# Fitting an antibody to a mixed nonpolar and charged site

The site posed a problem of mixed chemistry: helical leucines and alanines lay beside charged side chains and loops with exposed backbone, so a binder had to cover nonpolar surface while satisfying nearby polar groups. The target was a helix-turn-helix DNA binding protein from Caudoviricetes. All structures and binding effects here were computed, not measured.

Target sequence: MTMNTDDPLLTPKETADLLSIPLSTLRYWRSENKGPAPTKLGYRTVRYRRSTVLKYAASREQRADG

Starting antibody Fv: VH: EVQLVESGGGLVQPGGSLRLSCAASGYLGGFVHLNWVRQAPGKGLEWVGMILVILLIIRYNQKFKDRFTISVDKSKNTLYLQMNSLRAEDTAVYYCARSEFLLGALIFDYWGQGTLVTVSS VL: DIQMTQSPSSLSASVGDRVTITCRASKTVYNRLAWYQQKPGKAPKLLIYSASTLQSGVPSRFSGSGSGTDFTLTISSLQPEDFATYYCQQNYDLPYTFGQGTKVEIK

Co-folded model of the target and the binder:
Amino acid sequence: MTMNTDDPLLTPKETADLLSIPLSTLRYWRSENKGPAPTKLGYRTVRYRRSTVLKYAASREQRADG
Amino acid sequence: EVQLVESGGGLVQPGGSLRLSCAASGYLGGFVHLNWVRQAPGKGLEWVGMILVILLIIRYNQKFKDRFTISVDKSKNTLYLQMNSLRAEDTAVYYCARSEFLLGALIFDYWGQGTLVTVSS
Amino acid sequence: DIQMTQSPSSLSASVGDRVTITCRASKTVYNRLAWYQQKPGKAPKLLIYSASTLQSGVPSRFSGSGSGTDFTLTISSLQPEDFATYYCQQNYDLPYTFGQGTKVEIK
């Protein structure tokens, strides 16, 4: 039953891949309180909810005329 | 439902330039990535690069970044590959491929039929 | 770059045979491994992703296994339409890379 995972928590690597950016860029964004909002699951465990990443990308969408 | 049609291939001399097009139908929103993949005659597949359409973020295989440029025209749902300073080893069928993010990775689930580029004097 | 090495480079088999193709990555790719089928003159077709997940519409005689660096594609009972070249591909790190291919010929 894969339909119940439509909004998974993603690792930082998966999030960077989804956004087509280097992982180092995503880490930099987090350190500067930029980019999609992370979800901390524990002391060292950071995740990104897919829907939060999509909202971030939608708010930053580039126009074709750019 | 999803269709990808490449065009613009042909015969070109070494040092020349060529622009390939990939007309895409279907949904291109969300986290859709469009890719270029090539295959030299009798050889395997080689990833050239991709674009995340929503953000216009482009990633290249480093071996091509100096000569090849990827772009998209969202109004035409068309992906482009501009190839400059062409060499004989660039002779290949060039495929457009769409990838979706599934189970934590980008999966190449739709491919066009390819367009042949021949670089020869 | 992560190198993907397939073996064998070619094989001949009879209809009904069990066929096994291997793929080795030069570094761990975890489960970020896909298998494609390509027939002459056609684009590749996705068979398996995430090492073992069968793509929709692909016959159940195809299966994938492995993780890390060593992966296997198995065709449990080879059919005449399975004459093709098979490629593995890692989608863990850029550039995404493919194996050299395994040509399967029907004896």

Numbering ran sequentially along each chain. Antibody residues are marked heavy or light, and unmarked residues belong to the target. Each candidate was compared with the parent sequence, the best design up to that point.

## 1. Heavy L55A

Heavy L55A was predicted to be deleterious. The CDR-H2 leucine had rested against helical A57 and R60, whereas alanine reached only A57. Heavy I57 picked up R60, but heavy I54 lost E61 and heavy F101 lost L10. A methyl group was probably too small for this stretch of helix, and the starting sequence remained the parent.

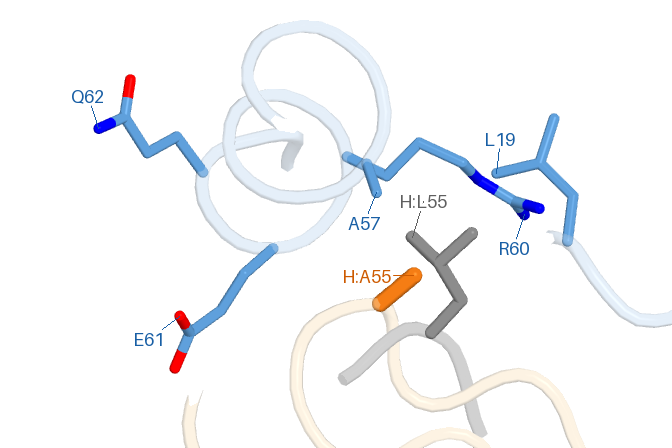
Heavy L55A is shown near target A57 and R60, with the old side chain gray, the new one orange and target residues blue. Throughout, dashed lines are the polar contacts of just the one model drawn; the discussion ignores those that don't recur across predictions.

## 2. Heavy R59T

With heavy R59T, predicted binding was reduced. This CDR-H2 arginine had hydrogen-bonded to the S20 backbone and lain along S20 and P22 in a target loop. Threonine only grazed S20, apparently too short to supply the bond, and the mutation was dropped.

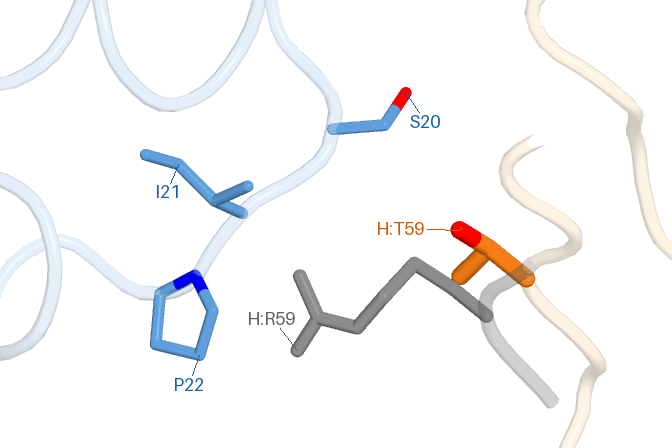
Heavy R59T is shown with target S20, I21 and P22.

## 3. Heavy R59Q

The modelled interface improved with heavy R59Q. Glutamine kept the hydrogen bond to the S20 backbone, though it gave up arginine's packing against S20 and P22. Elsewhere, heavy F31 gained L19, heavy H33 gained L18 and heavy M50 gained S20. A smaller donor that still reached the backbone may have let these neighbors settle closer. This candidate became the parent sequence.

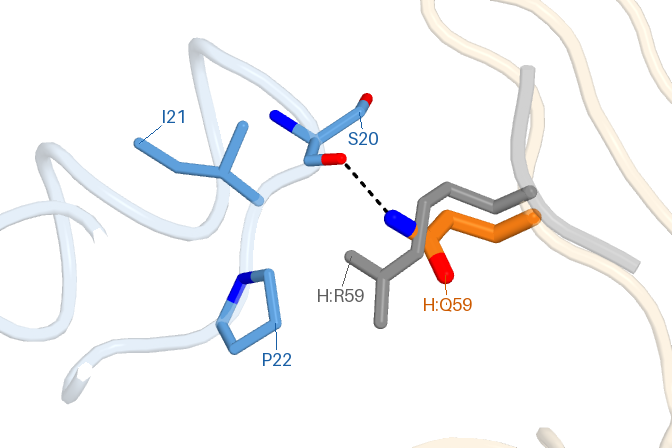
Heavy R59Q is shown beside target S20, I21 and P22.

## 4. Heavy L52Y

Heavy L52Y was predicted to bind far more weakly and was discarded. The CDR-H2 leucine had made a nonpolar contact with helical L19. The variant could not be placed reliably, so crowding by the larger, hydroxyl-bearing ring was only a plausible explanation.

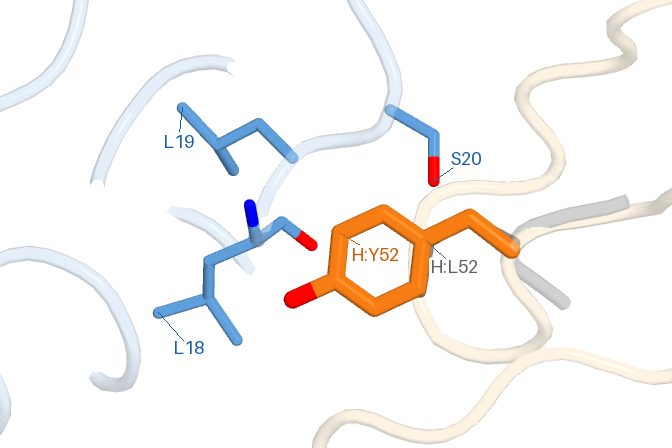
Heavy L52Y is laid onto the earlier design's pose near target L18, L19 and S20.

## 5. Heavy L55M/F101Y/Y110R and light Y92T

Under heavy L55M/F101Y/Y110R with light Y92T, the modelled interface deteriorated sharply. In the parent, heavy L55 had met A57 and R60, and heavy F101 in CDR-H3 had covered L10, E14 and L18. Light Y92 in CDR-L3 had leaned on K13 and bonded to it through its own backbone, while heavy Y110 had no lasting contact. No dependable complex emerged, no single mutation could be blamed, and none was kept.

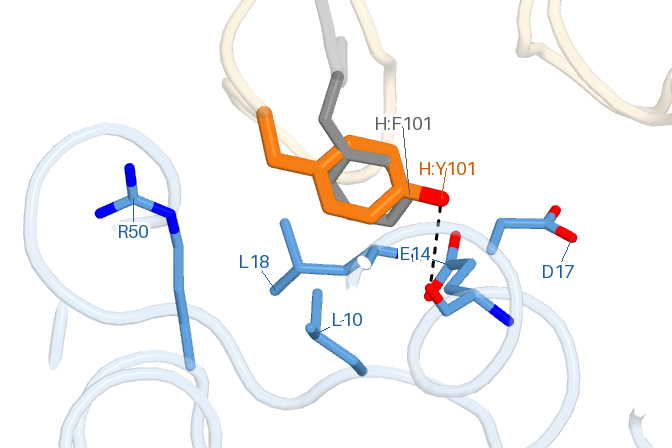
Heavy F101Y is shown with target L10, E14, L18 and R50.

## 6. Heavy F31G

Predicted binding was much weaker with heavy F31G. The CDR-H1 phenylalanine had spanned the nonpolar patch of L18, L19, L54 and A57, but glycine merely brushed L18 and L54. Heavy H33 also lost its packing and hydrogen bond with L18, and heavy M50 lost S20. The side chain seemed both to cover the patch and to position its neighbors, so the parent stood.

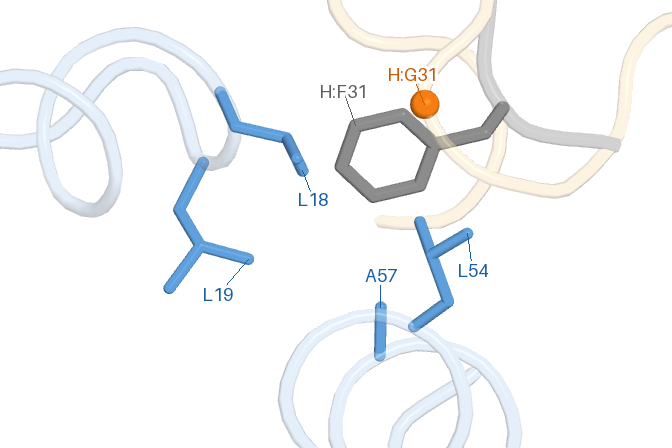
Heavy F31G is shown facing target L18, L19, L54 and A57.

## 7. Heavy F31L/F101G/L102M/L106K

Heavy F31L/F101G/L102M/L106K was predicted to be strongly deleterious. Heavy L31 retained L18 and L54 but not L19 or A57. Heavy G101 gave up the ring's hold on L10, E14 and L18, and heavy H33 again lost L18. New CDR-H3 contacts, from heavy M102 to M3, heavy L103 to P8 and heavy K106 to the D17 backbone, did not compensate. Losing the ring at heavy 101 was a likely cause, though it was not tested alone. The set was rejected.

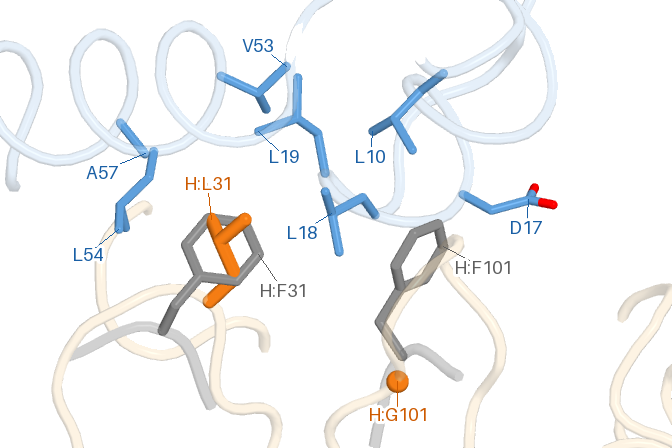
Heavy F31L/F101G is shown with target L10, L18, L19 and L54.

## 8. Heavy L103G

Heavy L103G left predicted binding essentially unchanged. Neither leucine nor glycine engaged the target consistently from this CDR-H3 position, which suggested that the side chain was dispensable. The parent sequence was retained.

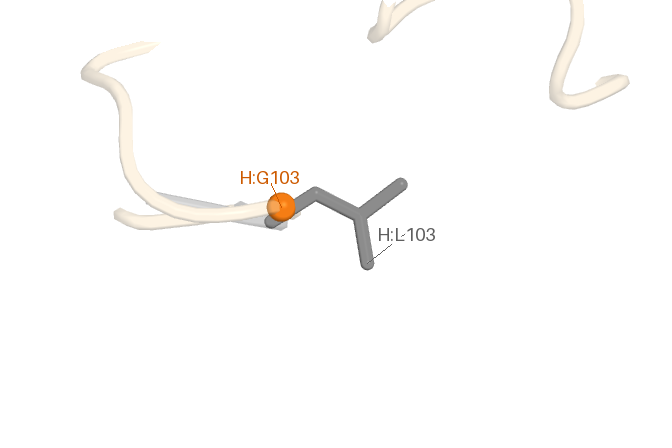
Heavy L103G is shown with no target residue close enough to be drawn.

## 9. Heavy Q59L

Predicted binding was greatly reduced by heavy Q59L, which was not kept. Glutamine had hydrogen-bonded to the S20 backbone, something a leucine side chain cannot do, and the variant had no trustworthy binding geometry. Together with the threonine result, this suggested a need for both reach and polarity.

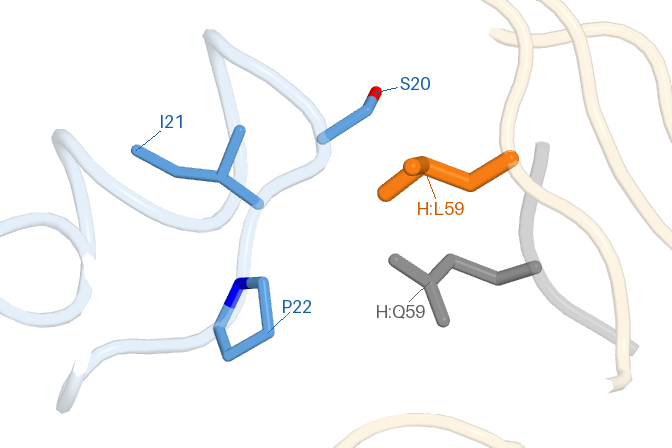
Heavy Q59L is shown next to target S20, I21 and P22.

## 10. Heavy L52M/E100D/G104S/L106Y

Heavy L52M/E100D/G104S/L106Y was predicted to bind much more weakly. Heavy L52 had contacted L19. In CDR-H3, heavy E100 had no regular partner, heavy G104 had skimmed E14 and D17, and heavy L106 had skimmed D17 and S20. Larger residues at those margins might have crowded the target, but the complex was too uncertain to assign a cause. The parent was unchanged.

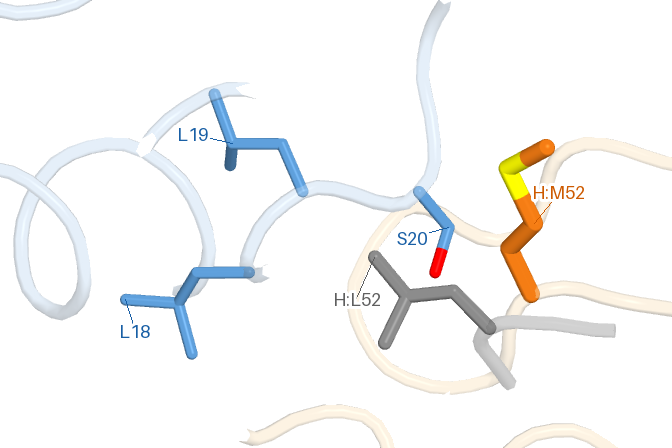
Heavy L52M is shown near target L18, L19 and S20.

## 11. Heavy H33E

With heavy H33E, the modelled interface deteriorated severely. The CDR-H1 histidine had nestled against L18 and hydrogen-bonded to its backbone. The variant yielded no reliable pose, perhaps because a carboxylate cannot donate to a backbone carbonyl and would sit near acidic D17. Histidine stayed.

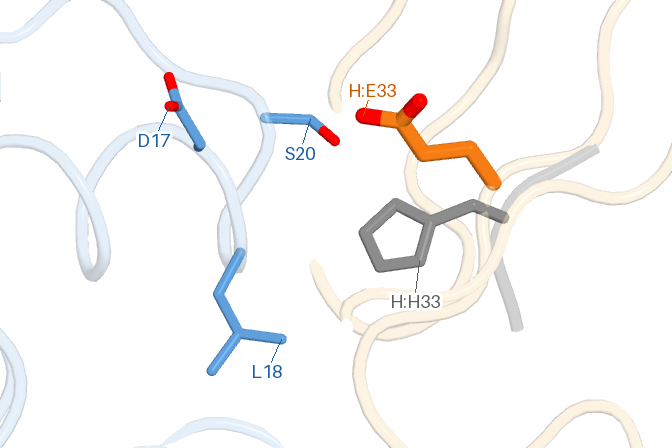
Heavy H33E is laid onto the earlier design's pose beside target D17, L18 and S20.

## 12. Heavy L55F

Heavy L55F was predicted to be highly deleterious and was set aside. Leucine had fitted against A57 and R60, while the phenylalanine variant found no convincing placement. Since alanine had also fared worse, the position appeared to favor intermediate size rather than simply more nonpolar surface.

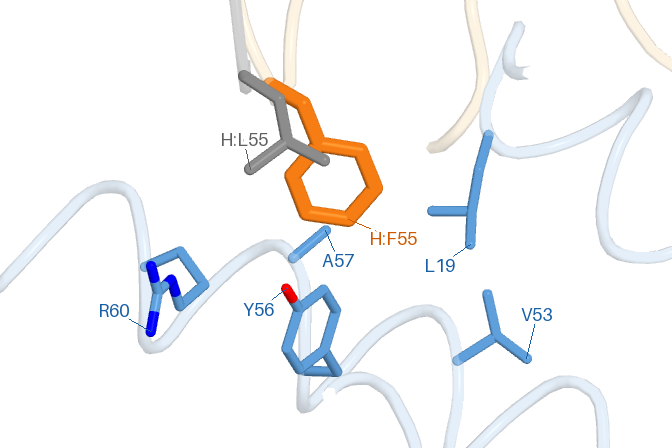
Heavy L55F is laid onto the earlier design's pose near target Y56, A57 and R60.

## 13. Light R32G

Predicted binding was far weaker after light R32G. This CDR-L1 arginine had formed a salt bridge with D17 in the parent, and with E14 in the starting design. Glycine offered no charge to this acidic helix face, which probably explained why no well-defined complex remained. Arginine was kept.

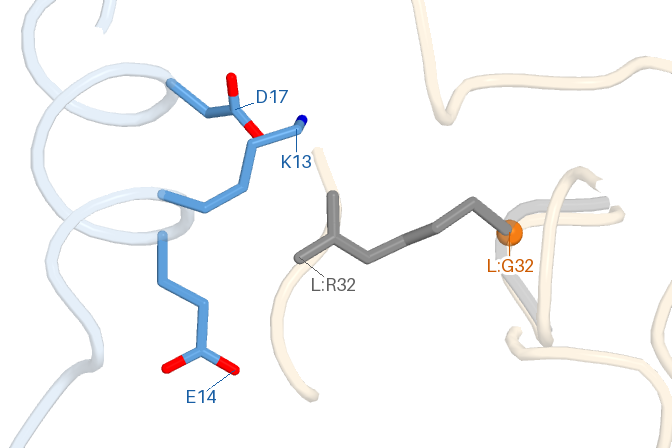
Light R32G is shown with target K13, E14 and D17.

## 14. Heavy I57N

Heavy I57N was predicted to be beneficial. Like isoleucine, the CDR-H2 asparagine lay against S20 and I21, but it added a hydrogen bond to the L19 backbone. Heavy Q59 traded its own hydrogen bond for packing against S20 and I21, while heavy F31 lost L19 and heavy M50 lost S20. An amide seemed to suit the exposed backbone at this helix end well enough to outweigh those losses. This became the parent sequence.

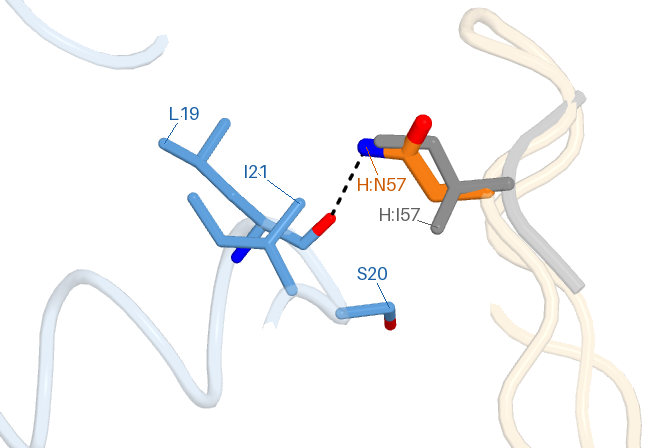
Heavy I57N is shown beside target L19, S20 and I21.

## 15. Heavy F31L/Q59R/L103G/D109A

With heavy F31L/Q59R/L103G/D109A, predicted binding was improved. Heavy L31 held L18 and L54 but released A57. The restored heavy R59 lay along S20 and P22 and hydrogen-bonded to the I21 backbone. Heavy positions 103 and 109 stayed clear of the target. Heavy H33 gained a hydrogen bond to S20 and heavy F101 reached R50, while heavy N57 lost I21. Arginine may have fitted better once asparagine occupied heavy 57, but no mutation could be credited individually. All were carried forward.

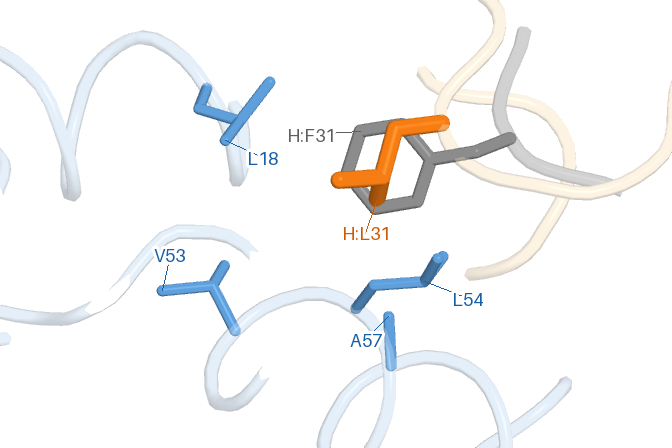
Heavy F31L is shown with target L18, V53, L54 and A57.

## The resulting design

Candidate 15 was the best overall. It differed from the start by heavy F31L/I57N/L103G/D109A, had a confidently modelled interface and was predicted to bind far more tightly.

Final sequence: VH: EVQLVESGGGLVQPGGSLRLSCAASGYLGGLVHLNWVRQAPGKGLEWVGMILVILLNIRYNQKFKDRFTISVDKSKNTLYLQMNSLRAEDTAVYYCARSEFLGGALIFAYWGQGTLVTVSS VL: DIQMTQSPSSLSASVGDRVTITCRASKTVYNRLAWYQQKPGKAPKLLIYSASTLQSGVPSRFSGSGSGTDFTLTISSLQPEDFATYYCQQNYDLPYTFGQGTKVEIK

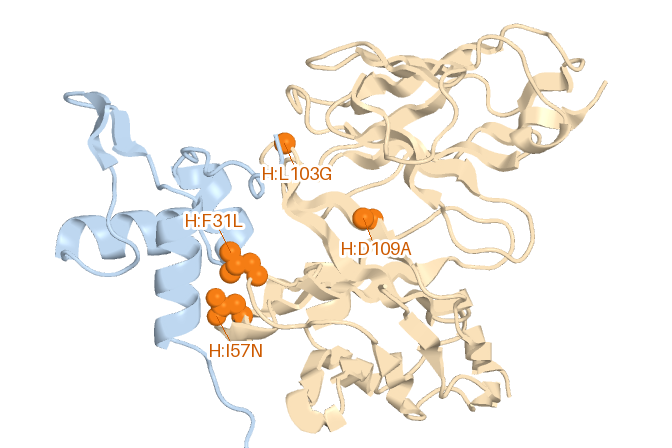
The whole final complex is shown with the target pale blue, the binder pale orange and side chains that differ from the start as orange spheres.

## What this target wanted from a binder

The predictions favored well-fitted nonpolar side chains over the helices: leucine or phenylalanine at heavy 31 against L18 and L54, leucine at heavy 52 against L19, and leucine at heavy 55 against A57 and R60. Heavy F101 covered L10, E14, L18 and R50, although its importance was never isolated.

Along the backbone from L18 to I21, they favored hydrogen-bond donors: histidine at heavy 33, asparagine at heavy 57, and a long polar residue, glutamine or arginine, at heavy 59. Acidic E14 and D17 called for the positive charge of light R32. Heavy I54 and K74 held the E61 and Q62 loop but went untested, while heavy 103 needed no side chain.

The predictions argued against stripping the side chain from heavy 31, heavy 55 or light 32, placing aromatic rings at heavy 52 or 55, putting an acid at heavy 33, and using a short or nonpolar residue at heavy 59.